Biochemist: How does a binder grip a site made mostly of β-strands, where charged side chains sit among aromatic rings and small alanines? The target is a threonyl-tRNA synthetase editing domain-containing protein, and the binder is a nanobody, numbered sequentially rather than by an antibody scheme.

Target: MKLLMFDTNEFWYKPFQKTLETAQTAVDEAAFADSLVIFVNVEEEDELQKDKSIRKAAENILWLAKKTGRTKVVLHSFAHLSESKSGIGFAEAALQGIRDRLAAKGLTVAITPFGYFLEFKIHVKGESLAKVWKSV

Starting nanobody: QVQLQESGGGLVQPGGSLRLSCAASGSVDHPYIMGWYRQDPGKGRELVALIRSFGSTDYAGSVKGRFTISRDNAKNTVYLEMSSLKPEDTAVYYCNAKAVDLGLEPLEFWGQGTQVTVSS

Predicted starting complex, target first:
Amino acid sequence: MKLLMFDTNEFWYKPFQKTLETAQTAVDEAAFADSLVIFVNVEEEDELQKDKSIRKAAENILWLAKKTGRTKVVLHSFAHLSESKSGIGFAEAALQGIRDRLAAKGLTVAITPFGYFLEFKIHVKGESLAKVWKSV
Amino acid sequence: QVQLQESGGGLVQPGGSLRLSCAASGSVDHPYIMGWYRQDPGKGRELVALIRSFGSTDYAGSVKGRFTISRDNAKNTVYLEMSSLKPEDTAVYYCNAKAVDLGLEPLEFWGQGTQVTVSS
Repeated sequence: MKLLMFDTNEFWYKPFQKTLETAQTAVDEAAFADSLVIFVNVEEEDELQKDKSIRKAAENILWLAKKTGRTKVVLHSFAHLSESKSGIGFAEAALQGIRDRLAAKGLTVAITPFGYFLEFKIHVKGESLAKVWKSV
Repeated sequence: QVQLQESGGGLVQPGGSLRLSCAASGSVDHPYIMGWYRQDPGKGRELVALIRSFGSTDYAGSVKGRFTISRDNAKNTVYLEMSSLKPEDTAVYYCNAKAVDLGLEPLEFWGQGTQVTVSS
């Protein structure tokens, strides 16, 4: 599983185009202030590691949340961080598993809508810890 | 709480122009979206125009090319320049704003409405 983690002043997205027939039909745009934004590539090998990859991803996000003092996290499935990707159903379940672990630690967590191309705008902070890559 | 104060409505002849203003104030910082909806009696509110805090806009097809939305983020104020007004533009115009809440769900706020009447 690949994580590209951003400490942001602002993140906005809008659904641009539906890509899955099973995607939700009433999805609106959203904006988030003072949040960690995590681009997550769930990989084929994560289907074999299951809870191990999910736990390690949550641990890395918690570490960054503590370092930055952020309490809000946005998870975004982004299958362009490697050449490997999981099935869509597993990717969605993996992000939900990460959210549940983070919420149990007192973080407020959102997941961007699945099954859409999203238009987005992101204001990443200048600090070195505002851009963190992890492979788990 | 966000409060929206609308102004600039009135009576105008067909082909005329009006400028609507909406100022947001309250406990929330500047909303990430502000805009205008309009409503005929007995119908739902329909989108006219919206503008995001970073300047991106959307317009209803029926007003595209005639109406221009703009925003002053420092004043949390949105403007609607209406030109080439038609009788069909007659409606109550409502200011709308969306702000991020602490639960990551957007908060939506409405003004009380301002009447625009296009009649000879």

Structural biologist: At the start, the binder's CDR1 lies against target W12 and E29 to A31. In CDR2, R52 pairs with target E29, and F54 touches target W12 and K121. In CDR3, V100 and L104 both meet target F32. All structures and outcomes here are computed, and none is confirmed by experiment.

Biochemist: What does V100I do in CDR3?

Structural biologist: It is predicted to be neutral. Isoleucine keeps valine's contacts with target A31 and F32 and also reaches A33, to no evident benefit. The starting sequence remains the working design.

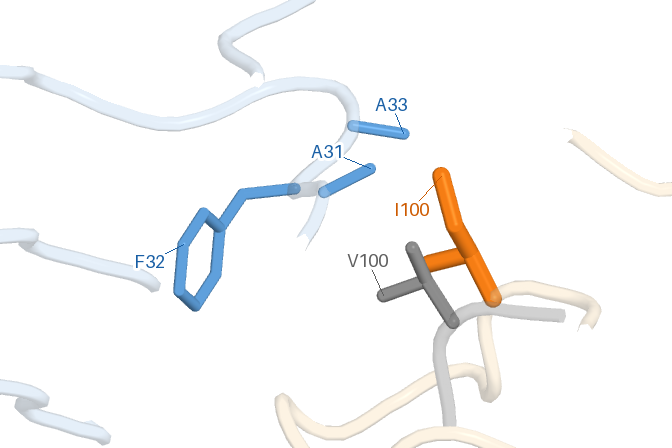
V100I beside target A31, F32 and A33, with the old side chain gray, the new one orange and target residues blue. These views use one predicted model apiece and draw its polar contacts as dashes; a bond that most other predictions lack is treated as absent in the text.

Biochemist: And V100I together with L104F?

Structural biologist: This design is predicted to bind more tightly and becomes the working design. F104 keeps leucine's contacts with target F32, K72 and T108 to A110, and adds V73 and V74. The pose shifts, and binder D101 and L102 gain hydrogen bonds to the backbone of target A33 and A31. Since V100I alone is neutral, the ring probably drives the gain by filling a largely hydrophobic patch.

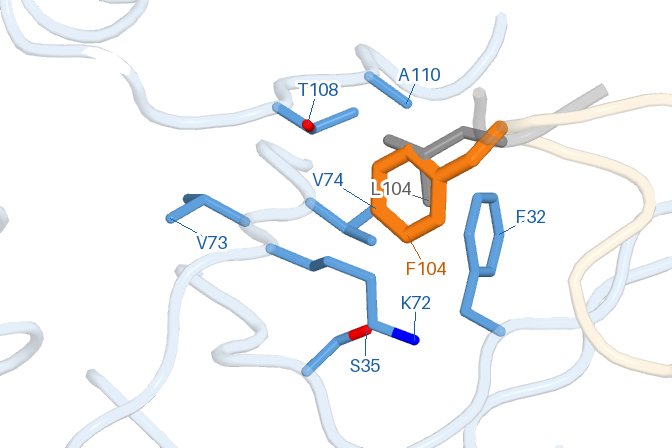
L104F among target F32, S35, K72, V73, V74, T108 and A110.

Biochemist: What about Y32R in CDR1?

Structural biologist: Computed binding goes down. Arginine forms a salt bridge with target E10 but leaves W12, and binder I100 loses contact with target E10, F32 and A33. The charge pair apparently cannot repay the lost packing.

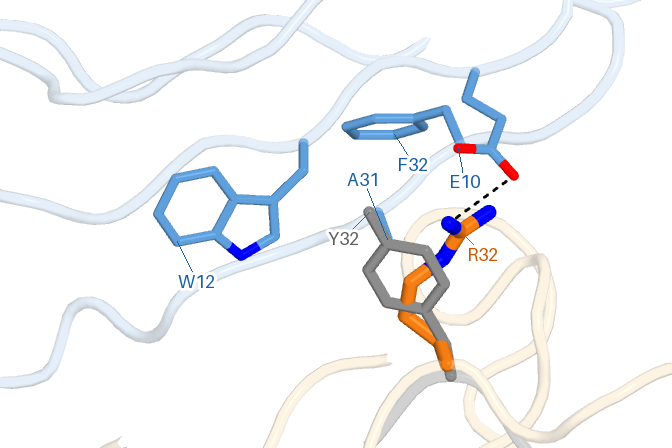
Y32R near target E10, W12, A31 and F32.

Biochemist: Suppose CDR3 takes L102Y and F104L.

Structural biologist: That pair underperforms in silico. L104 loses target K72, V73 and V74, while Y102 only grazes target T108 and lacks the backbone hydrogen bond to A31. A new salt bridge from binder K98 to target D28 does not appear to compensate.

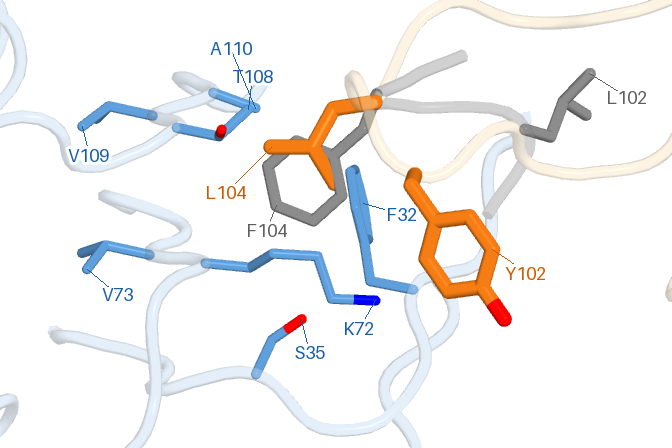
F104L and L102Y with target F32, S35, K72, V73 and T108 to A110.

Biochemist: What happens with R52E in CDR2?

Structural biologist: It is a far poorer predicted binder, with no reliable placement on the target. Arginine rests on target W12 and pairs with E29, despite the nearby positive K14. Glutamate might suit K14, but would probably repel E29.

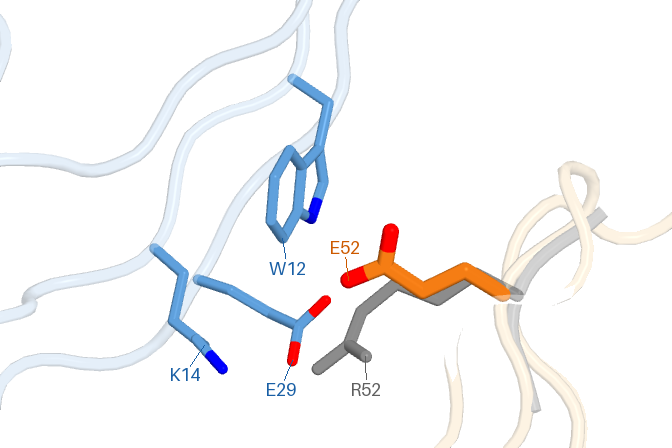
R52E laid onto the earlier design's pose, beside target W12, K14 and E29.

Biochemist: How does Y32F with L102Y fare?

Structural biologist: Computed binding goes up, and both changes join the working design. Binder F32 keeps target W12 and A31 and adds E29 and A30, while Y102 retains the backbone hydrogen bond to target A31. Broader packing along that stretch may help, though neither change is isolated.

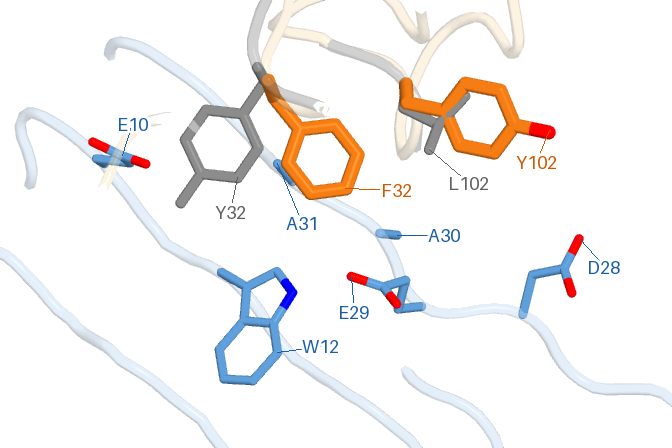
Y32F and L102Y with target E10, W12 and D28 to A31.

Biochemist: What about two leucines, F32L and F104L?

Structural biologist: The design is predicted to bind far more weakly, and its pose is uncertain. Leucine is still hydrophobic, but may cover too little of the surfaces that the rings occupy in CDR1 and CDR3.

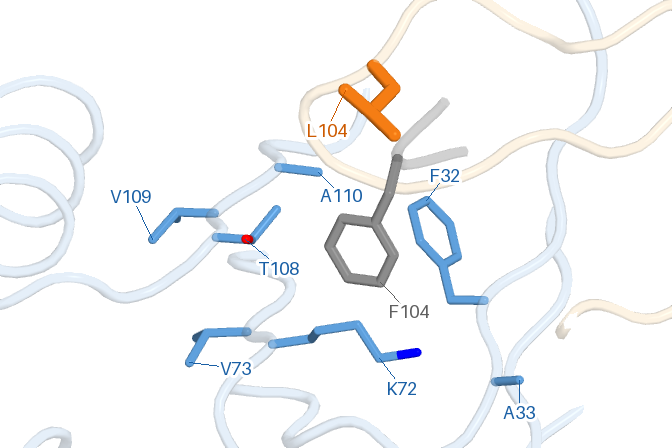
F104L laid onto the earlier design's pose, near target F32, A33, K72, V73 and T108 to A110.

Biochemist: And R52Y with F104I?

Structural biologist: It underperforms badly in silico, again without a dependable pose. The changes remove both the charge that pairs with target E29 and the ring that reaches target V73 and V74, so either could be responsible.

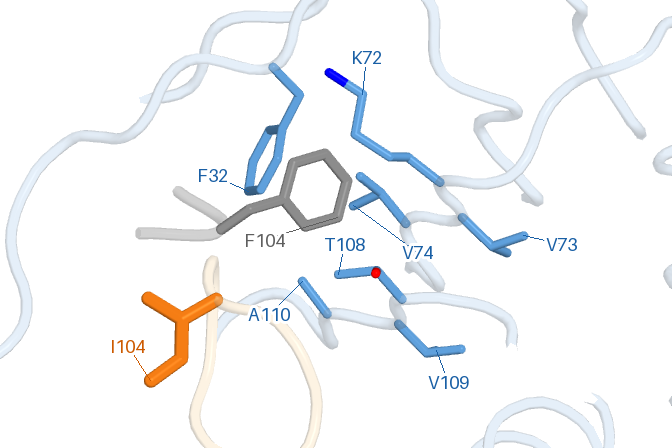
F104I with target F32, K72 to V74 and T108 to A110.

Biochemist: What if two rings gain hydroxyls, through F32Y and F54Y?

Structural biologist: Computed binding drops sharply. Binder Y32 loses target E29 and A30, and Y54 keeps target K121 but leaves W12. A polar hydroxyl may fit poorly at one or both positions.

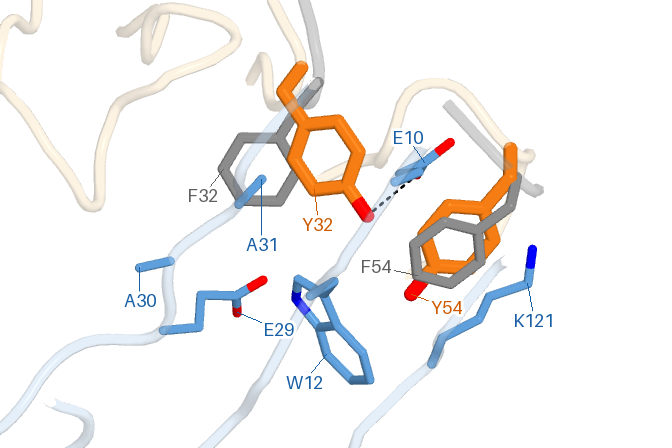
F32Y and F54Y near target E10, W12, E29 to A31 and K121.

Biochemist: Then F32Y with D101N?

Structural biologist: This is predicted to be neutral, so the working design stays. Y32 keeps phenylalanine's contacts here. N101 gives up the salt bridge to target K72 but holds the hydrogen bond to A33 and packs against it. Tyrosine can thus be tolerated at binder position 32, which casts suspicion on F54Y in the previous design.

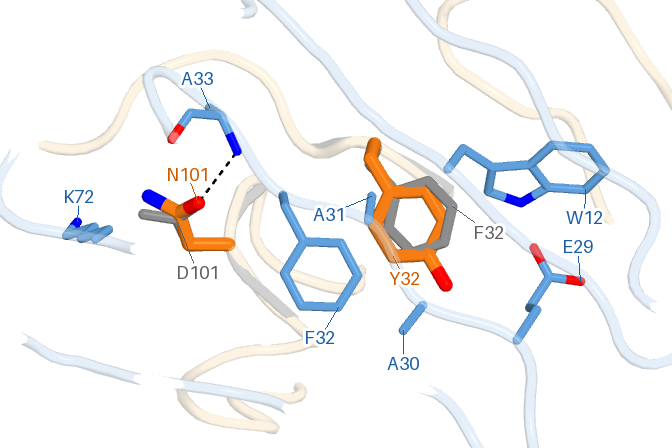
F32Y and D101N with target W12, E29 to A33 and K72.

Biochemist: What does F104L do by itself?

Structural biologist: It is predicted to be strongly deleterious. Leucine still touches target F32, K72, T108 and A110, but no longer S35, V73 or V74, and binder G103 loses a backbone hydrogen bond to target A31. This isolates position 104 and suggests that the ring's reach helps seat CDR3.

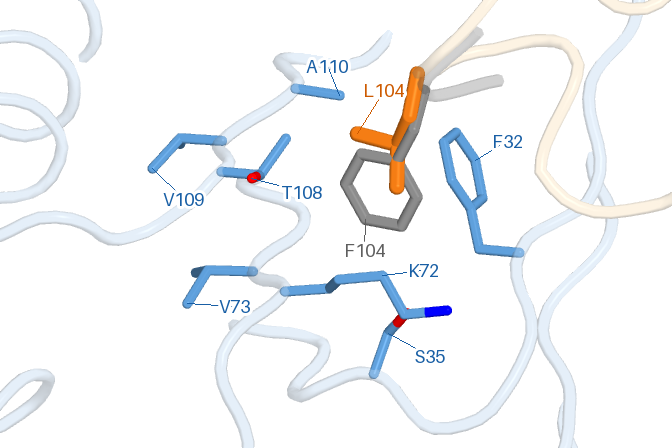
F104L among target F32, S35, K72, V73 and T108 to A110.

Biochemist: And its neighbor, with E105R?

Structural biologist: That makes a poorer predicted binder. Neither side chain contacts the target consistently, yet binder D101 loses its bonds to target A33 and K72, and Y102 its backbone bond to target A31. The effect may be indirect, through the shape of CDR3.

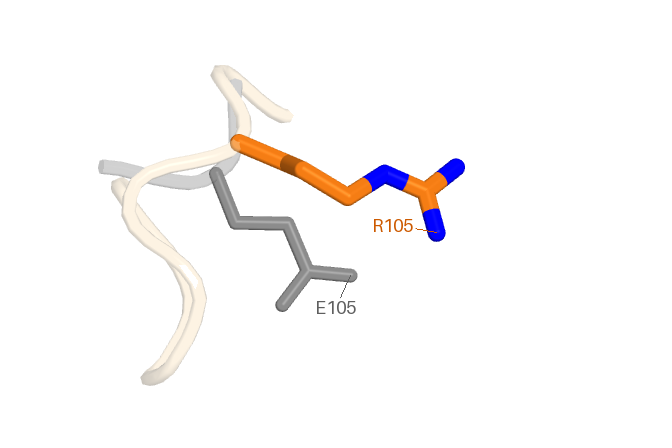
E105R, with no target residue close enough to draw.

Biochemist: How about R52Q with Y102W?

Structural biologist: Computed binding falls steeply, and no trustworthy pose emerges. Glutamine cannot form the salt bridge to target E29, and tryptophan adds bulk where CDR3 bonds to the target backbone. Their effects cannot be separated.

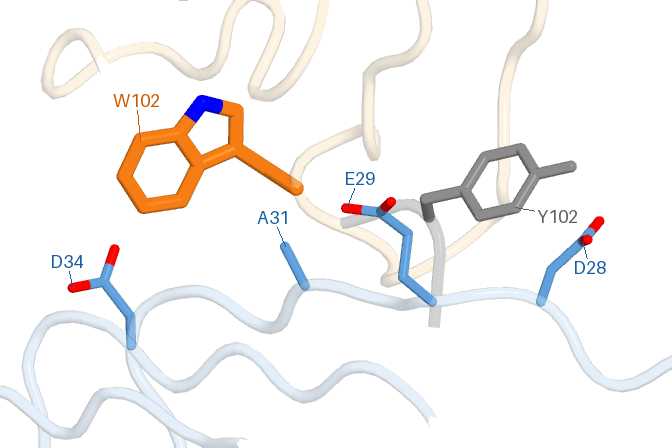
Y102W laid onto the earlier design's pose, near target D28, E29, A31 and D34.

Biochemist: What does P31I do in CDR1?

Structural biologist: It outperforms in silico and enters the working design. Neither residue makes a lasting target contact, but binder D29 gains a salt bridge to target K72, and H30 now hydrogen-bonds to target E10 and rests on A31. Some contacts go, including binder F32 with target W12 and the bond from D101 to target A33. Removing proline may let the loop settle differently.

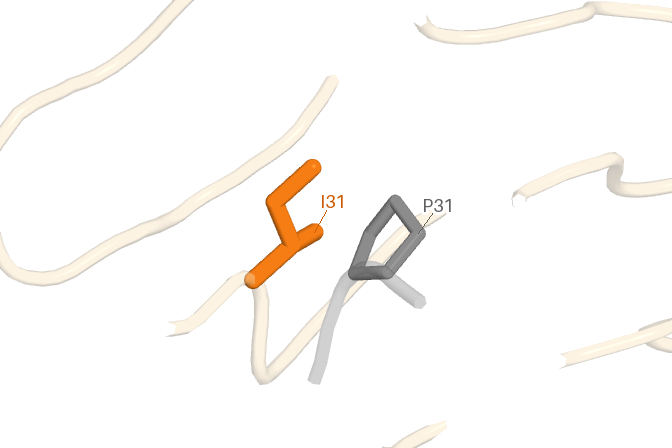
P31I, with no target residue near enough to show.

Biochemist: And H30I with F32Y in the same loop?

Structural biologist: The pair is predicted to bind more weakly. I30 touches target E10 and A33, but cannot make histidine's hydrogen bond and loses target A31 and F32. Y32 keeps its packing and adds a hydrogen bond to the backbone of target E29, so H30I is the likelier cause, though it is not isolated.

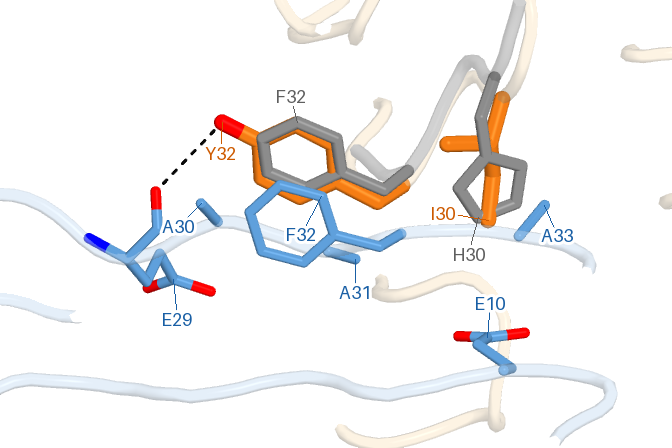
H30I and F32Y beside target E10 and E29 to A33.

Biochemist: What about Y102F?

Structural biologist: Computed binding is essentially unchanged, and the working design keeps Y102. Either ring merely brushes target T108, so the hydroxyl seems to contribute little.

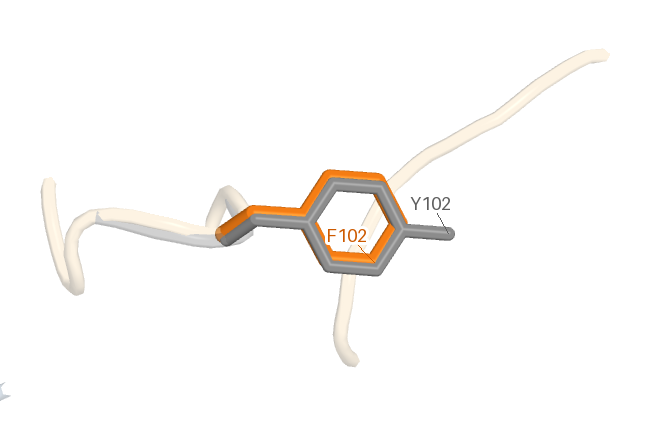
Y102F, with no target residue within drawing distance.

Biochemist: And R52H?

Structural biologist: It is predicted to bind much more weakly. Histidine still touches target W12 and hydrogen-bonds to E29, but the salt bridge is gone. The pose shifts: binder D58 pairs with target K14, while D29 and H30 lose their bonds to target K72 and E10. A shorter, mostly neutral side chain seems unable to replace arginine.

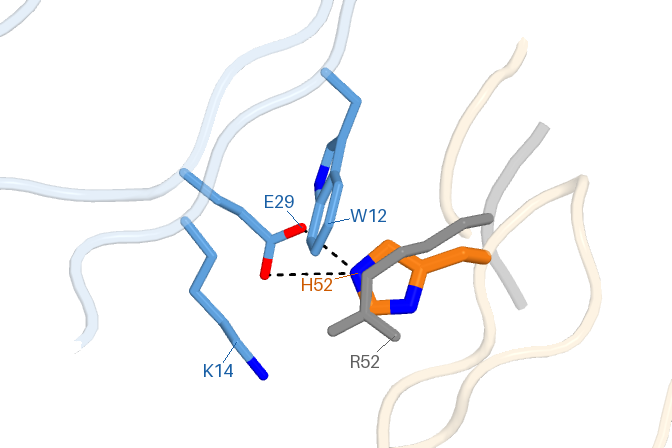
R52H beside target W12, K14 and E29.

Biochemist: Which design comes out best overall?

Structural biologist: The one carrying P31I, Y32F, V100I, L102Y and L104F. It is a far better predicted binder than the start, with a confidently modelled interface.

Its sequence: QVQLQESGGGLVQPGGSLRLSCAASGSVDHIFIMGWYRQDPGKGRELVALIRSFGSTDYAGSVKGRFTISRDNAKNTVYLEMSSLKPEDTAVYYCNAKAIDYGFEPLEFWGQGTQVTVSS

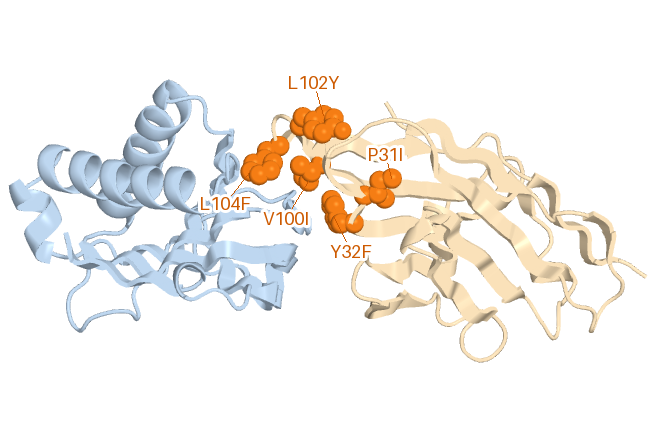
The whole final complex, with the target pale blue, the binder pale orange and side chains that differ from the start as orange spheres.

Biochemist: So what does this target want from a binder?

Structural biologist: The predictions favor phenylalanine at binder position 104, on the patch around target F32, V74 and A110, and arginine at 52, lying on target W12 and paired with E29. With less certainty, since those changes come in pairs, they favor phenylalanine at 54, an aromatic ring at 32 and histidine at 30 to bond with target E10. Isoleucine is preferred to proline at 31, apparently for loop shape, while V100I and Y102F matter little.

They argue against shrinking F104 to an aliphatic side chain, giving up the long, positive side chain at 52, or putting arginine at binder position 32 or 105. A new salt bridge is no assurance of tighter predicted binding when existing contacts are lost along with it.